Client: The target is a DUF1971 domain-containing protein from an unclassified Symbiopectobacterium, possibly just one domain of it: MMISIPENYIHKYASTFWSHDSLPELVLGIHASKPGVYGSLSVMQGAVSYQVFSAADAPMPDSETRIEAGAFWVMTPDQWQRIAPLTEDSYFMIDFFADPEVKLQGFGLNKVLNVVERGIE

The starting design is a 90-residue minibinder: DRRFREIIRLMRELLEKAREALGPDMQVWFRLIIRFPEGEFREAETEEQKREVRNMAAETIEAVRRVLGGRATPETRRLMDEIIALARRD

Computed backbone of the complex, before any changes:
Amino acid sequence: MMISIPENYIHKYASTFWSHDSLPELVLGIHASKPGVYGSLSVMQGAVSYQVFSAADAPMPDSETRIEAGAFWVMTPDQWQRIAPLTEDSYFMIDFFADPEVKLQGFGLNKVLNVVERGIE
Amino acid sequence: DRRFREIIRLMRELLEKAREALGPDMQVWFRLIIRFPEGEFREAETEEQKREVRNMAAETIEAVRRVLGGRATPETRRLMDEIIALARRD
């Protein structure tokens, strides 16, 4: 059963598109969004694994979900998570949603850096 | 801004013409191509920020080009080229 984003939350920002060869450290490492910030992972080509961890330094994920092209997956806030490409043609992006009262600092791509915390790798 | 409105108009036409080829991702593409750029342009206060929104639009169309690949028709390819050129014009 997929977790839904709260109906009163609004779209705040969209990442750039990432491929197997162009992934930033942010999505390759274990990370967490700030409290109250949901992500929507959209896969446009190929497939990725969405992994959830009990801690930033956990050796193995608690769960993994395969997301294929044409599908999306809700990334809940305050979870340690990682996105792992499963195919060479993986192509995906993340939209960020939050309560209207949340204000993102900066403009453009700098907004992404303000909503995600990196884990210790 | 007349340039931005033209970019949006062309993007709507692109979505209509490429709907079948884009398939189940249409809801996401509509948000990324239309809704999100319109919101960001409304919030832009400086010419640099407006240019950044236009560049964002061009990058999104490059993504559409990648996803469509050889499935892009000549008409769709022409639209993508036109949008990118308009968005990147100084």

Consultant: All structures and outcomes here are model predictions, so experiments might show something different.

Client: With the starting design as the reference, what does E to M at position 52 do?

Consultant: The variant ranks far worse. E52, in the binder's third helix, packs against F107 in a target loop. Methionine might seem a natural partner for that ring, yet the model finds no reliable pose, and the old contact alone doesn't explain why.

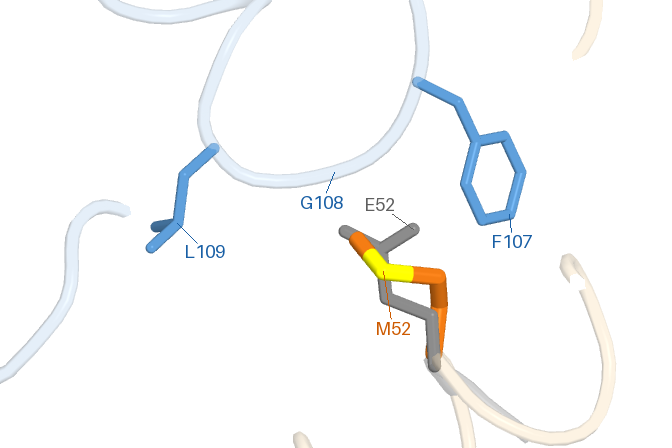
E to M at position 52, overlaid on the reference pose near target F107, G108 and L109, with the old side chain gray, the new one orange and target residues blue. Each close-up shows one of several predicted models, with close polar atoms joined by dashes; some don't hold up in repeat predictions, and the text doesn't count them.

Client: What about R to N at both positions 31 and 66?

Consultant: Predicted binding is much weaker. R31, in the second helix, forms a salt bridge with target D95 and rests on H11 and F97. R66, in the third, hydrogen-bonds to target Q45 and lies against Y91. No convincing complex remains. Asparagine lacks arginine's reach and charge, though either edit could be responsible.

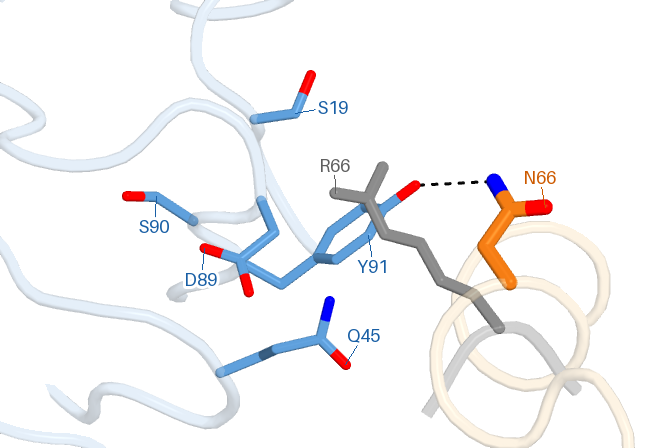
R to N at position 66, with target Q45 and Y91.

Client: And V to E at positions 28 and 67?

Consultant: This pair ranks far lower, with no dependable pose. Binder V28 packs on target M44, and V67 on target Y91. A charge may be costly at one of these nonpolar contacts, but the pair doesn't reveal which.

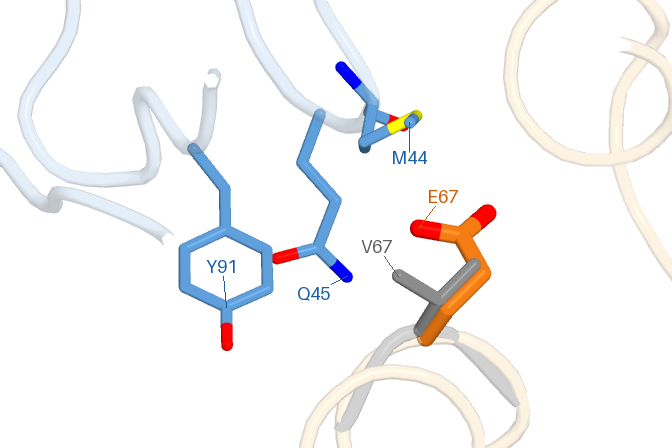
V to E at position 67, overlaid on the reference pose near target M44, Q45 and Y91.

Client: Suppose we change V to Y at position 28 and R to V at position 66.

Consultant: That variant is predicted to bind worse. Y28 gives up the contact with target M44, while V66 still touches Y91 but cannot make arginine's hydrogen bonds to Q45. The binder shifts, bringing its M26 onto M44 and breaking the salt bridge from R31 to D95. The effects of the two edits can't be separated.

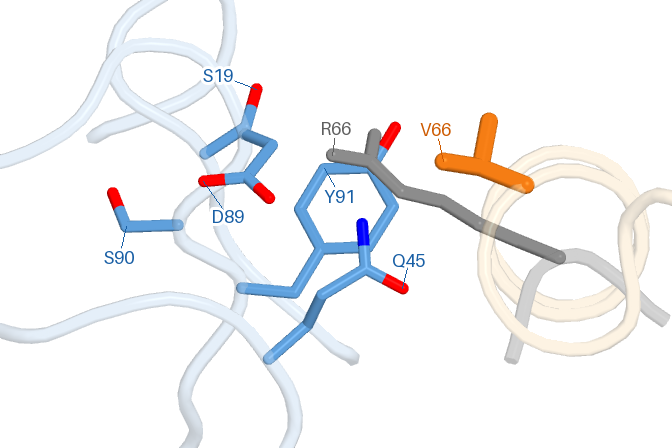
R to V at position 66, beside target Q45 and Y91.

Client: How does P to D at position 24 fare?

Consultant: It ranks lower. P24, in the second helix, only grazes target G70, and aspartate finds no lasting partner. Binder T60 gains packing on target F17, but R31 leaves H11 and L32 leaves M93. Proline's rigidity may help position this helix.

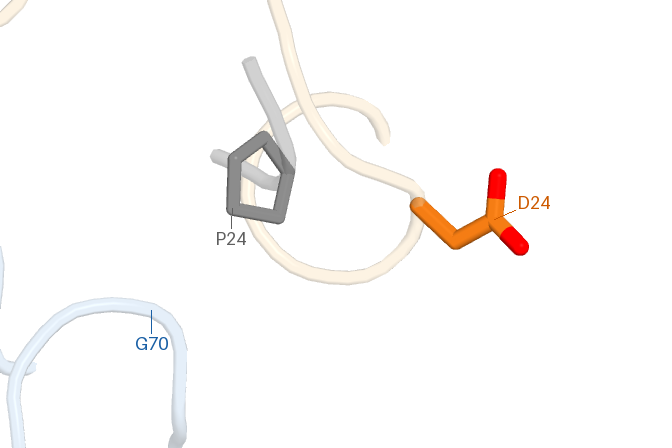
P to D at position 24, near target G70.

Client: What happens with D to E at position 25 and R to H at position 66?

Consultant: The binder is far less likely to bind, by the model, and cannot be placed with confidence. D25 sits against target M44, and glutamate keeps its charge but adds length. Histidine may fall short of target Q45, which arginine reaches. Either edit could matter.

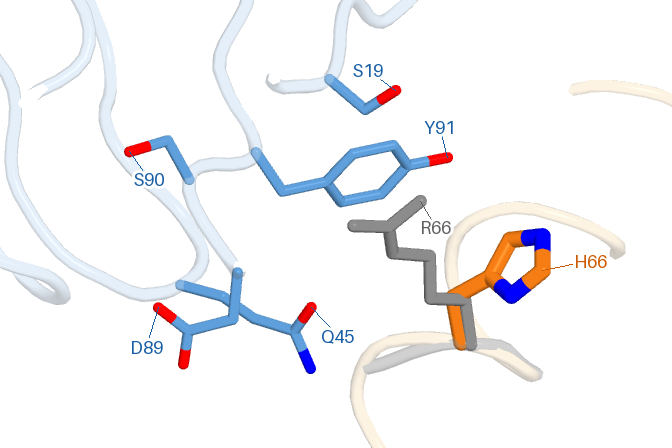
R to H at position 66, overlaid on the reference pose near target Q45 and Y91.

Client: And V to D at position 28 alone?

Consultant: Predicted binding is weaker. Aspartate doesn't keep valine's packing on target M44, plausibly because a short, charged side chain suits methionine poorly. The binder moves: D25 meets target F72 and M26 meets G70, while R31 loses H11 and D95.

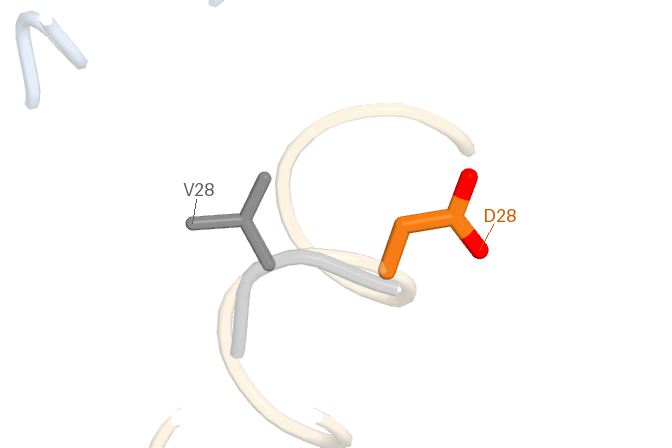
V to D at position 28, with the old binder overlaid on the new pose and no target residue close enough to draw.

Client: What of A to R at position 63 with R to I at position 66?

Consultant: The variant ranks much worse, without a credible pose. A63, in the third helix, nestles against target F17 and Y91, where arginine may not fit. Isoleucine also cannot supply the hydrogen bonds to Q45, so there are two possible causes.

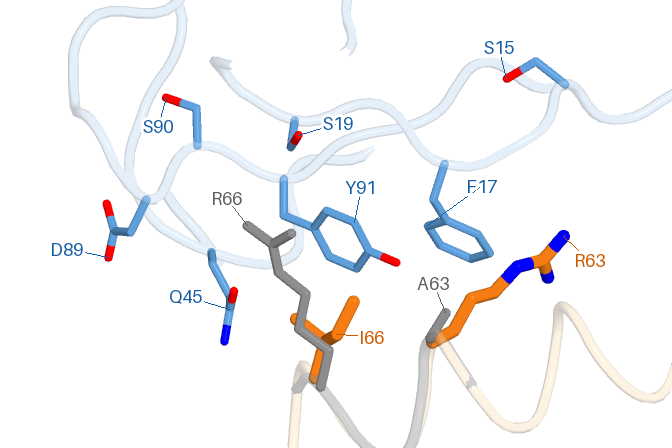
A to R at position 63 and R to I at position 66, overlaid on the reference pose near target F17, Q45 and Y91.

Client: How about R to Y at position 66 and V to K at position 67?

Consultant: These are predicted to make binding far worse. Both binder residues originally pack on target Y91, and the model now settles on no arrangement. Tyrosine may disrupt the bonding to Q45, or lysine may bring charge to a spot that prefers a nonpolar group.

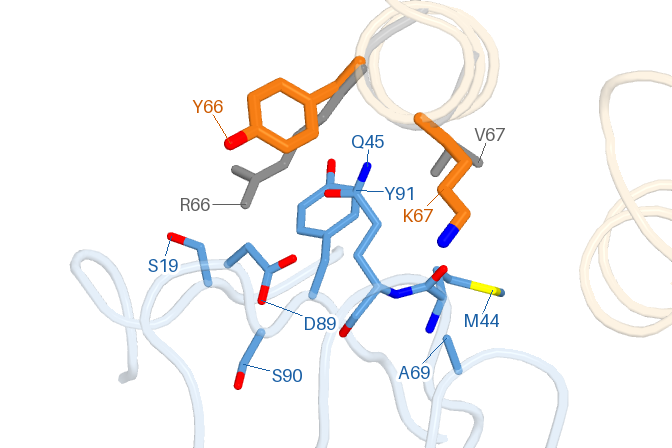
R to Y at position 66 and V to K at position 67, overlaid on the reference pose near target M44, Q45 and Y91.

Client: What does A to R at position 63 do by itself?

Consultant: It ranks far lower, again with no trustworthy pose. This edit is therefore damaging even with R66 intact. Alanine's small methyl group probably lets the helix approach target F17 and Y91 closely, which a long, charged side chain would hinder.

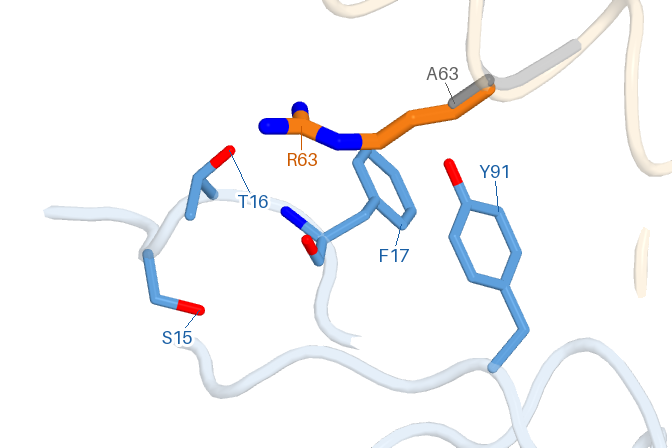
A to R at position 63, overlaid on the reference pose near target F17 and Y91.

Client: And E to R at position 52?

Consultant: The model makes this variant less likely to bind. Arginine still packs on target F107, but the pose shifts, with binder V67 gaining M44 and R31 losing H11. Keeping contact with the ring is apparently not enough.

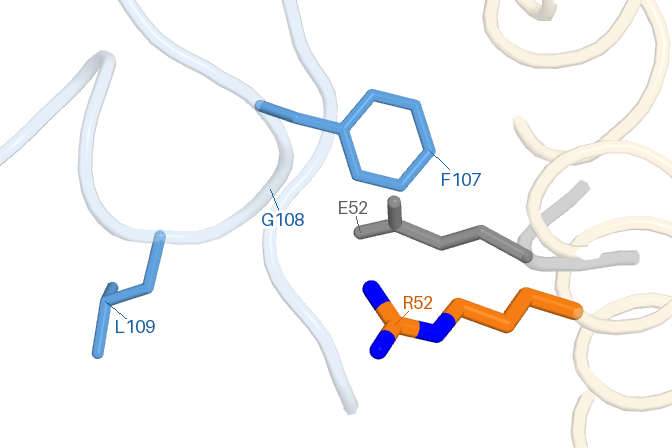
E to R at position 52, beside target F107, G108 and L109.

Client: What about F to I at position 36 with R to H at position 66?

Consultant: Predicted binding is far weaker, and no reliable complex emerges. F36, in the second helix, covers H11, Y13 and A14 on a target strand, and isoleucine lacks its broad, flat face. However, the histidine also appears in an earlier poorly ranked pair, so the cost of losing F36 is uncertain.

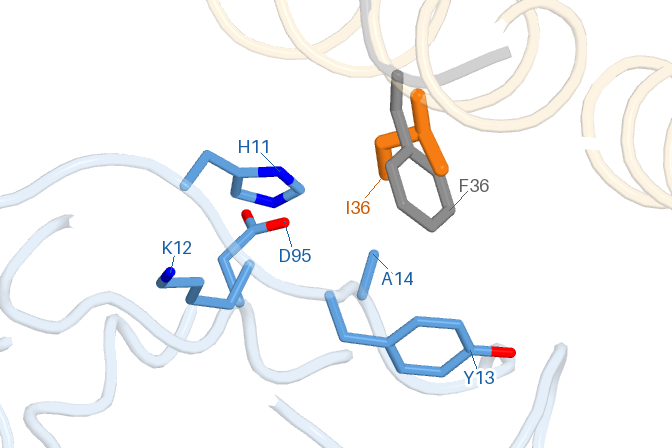
F to I at position 36, overlaid on the reference pose near target H11, Y13 and A14.

Client: How does E to K at position 52 compare?

Consultant: It ranks worse than the reference. Lysine only brushes target F107, and the binder shifts, with R66 now packing on Q45. Since neutral methionine fares even worse here, charge reversal can't be the whole explanation.

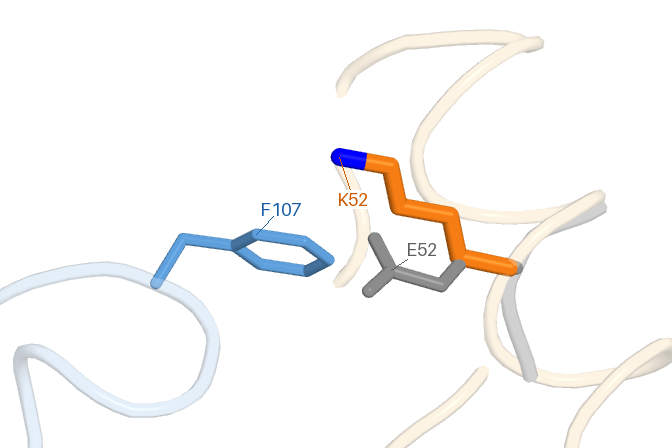
E to K at position 52, with the old binder overlaid on the new pose near target F107.

Client: And V to F at position 67?

Consultant: This variant is predicted to bind far better and becomes the reference. Where valine touches target Y91, phenylalanine packs on M44 and G70. Its large ring plausibly covers more nonpolar surface, helped by glycine's lack of a side chain. The binder repositions, setting D25 against target A71 and F72, and M26 against M44. R31 loses H11 and its salt bridge to D95, and L32 leaves F17, so those contacts look dispensable in this pose.

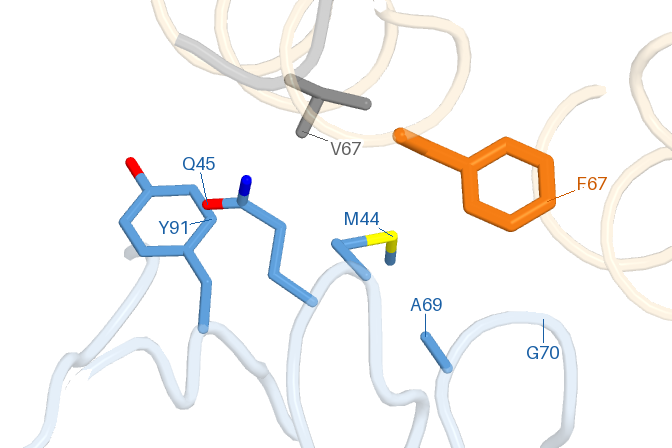
V to F at position 67, with target M44, G70 and Y91.

Client: With F67 carried forward, what do Q to H at position 49 and T to I at position 60 do?

Consultant: Together they rank far lower, leaving no dependable pose. Both lie in the third helix, where Q49 packs on target F107 and T60 just skims F17. A rigid ring at 49 or extra bulk at 60 might disturb the fit, but neither is tried alone.

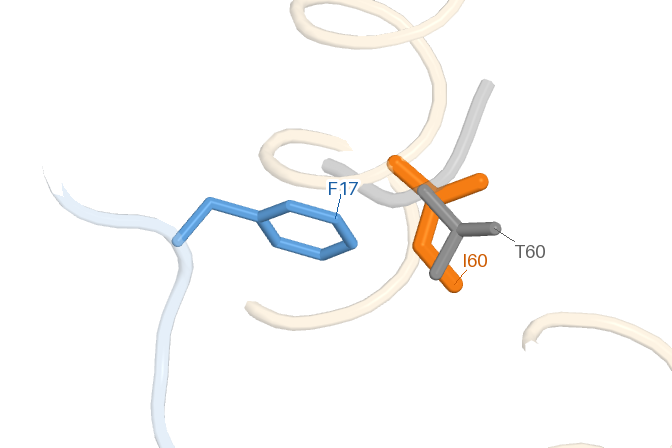
T to I at position 60, near target F17.

Client: What about E to Y at position 52?

Consultant: Predicted binding is much weaker. Tyrosine keeps the packing on target F107, adds G108 and hydrogen-bonds to Y13. Elsewhere, though, binder D25 and M26 lose target A71, and V28 loses F72. The local gains may come at the expense of the second helix's fit.

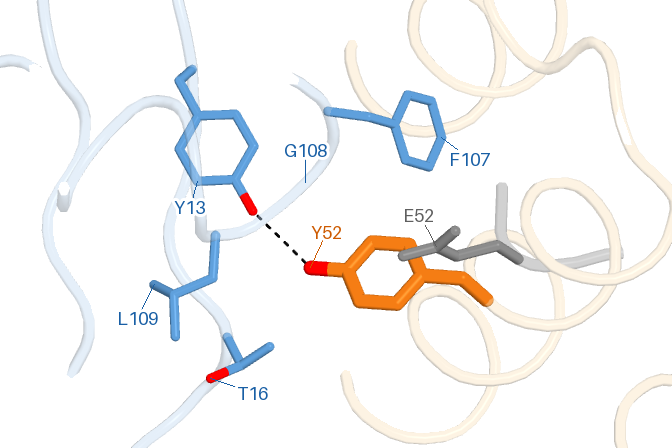
E to Y at position 52, with target Y13, F107 and G108.

Client: And V to E at position 28 with P to H at position 37?

Consultant: The variant ranks higher and becomes the reference. E28 packs on target F72 as valine does, while position 37, also in the second helix, has no steady contact before or after. Binder F36 gains target K12 and E52 hydrogen-bonds to the backbone of L109, although L32 loses H11, D95 and F97. Neither edit can be credited alone. Position 28 faces M44 in the starting pose but F72 here, which may be why an acidic side chain is now tolerated.

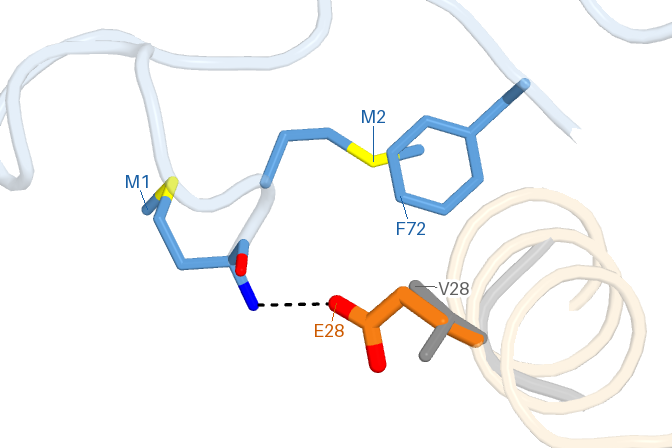
V to E at position 28, near target M1, M2 and F72.

Client: Which design is best overall?

Consultant: That variant, which carries V to F at position 67, V to E at position 28 and P to H at position 37. It ranks far better than the start, and its predicted interface is confident: DRRFREIIRLMRELLEKAREALGPDMQEWFRLIIRFHEGEFREAETEEQKREVRNMAAETIEAVRRFLGGRATPETRRLMDEIIALARRD

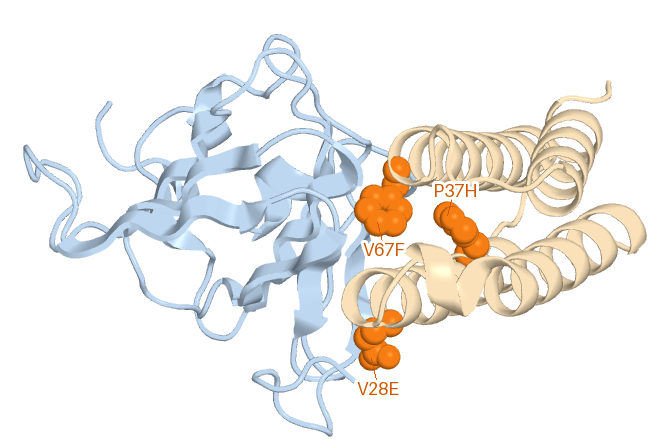
The whole final complex, with the target pale blue, the binder pale orange and side chains that differ from the start as orange spheres.

Client: So what does this target want from a binder?

Consultant: The predictions favor nonpolar coverage around target M44 and G70, above all an aromatic ring at binder position 67, joined by M26 and W29. Nearby, binder D25 hydrogen-bonds to the backbone of target F72, and E28 packs against that residue. Binder F36 covers the target strand from H11 to A14.

Against target F17 and Y91, they favor a small side chain at binder position 63, flanked by E59 bonding to T16 and R66 bonding to Q45. Every variant replacing R66 ranks lower, though each includes another edit. Binder A44, Q49, E52 and V53 gather around target F107, and glutamate at 52 outranks methionine, arginine, lysine and tyrosine.

The predictions argue against arginine at 63, aspartate at 24 or 28 in the starting pose and, less certainly, charge at 67. They also disfavor gaining contacts at one spot while loosening the fit against target A71 and F72.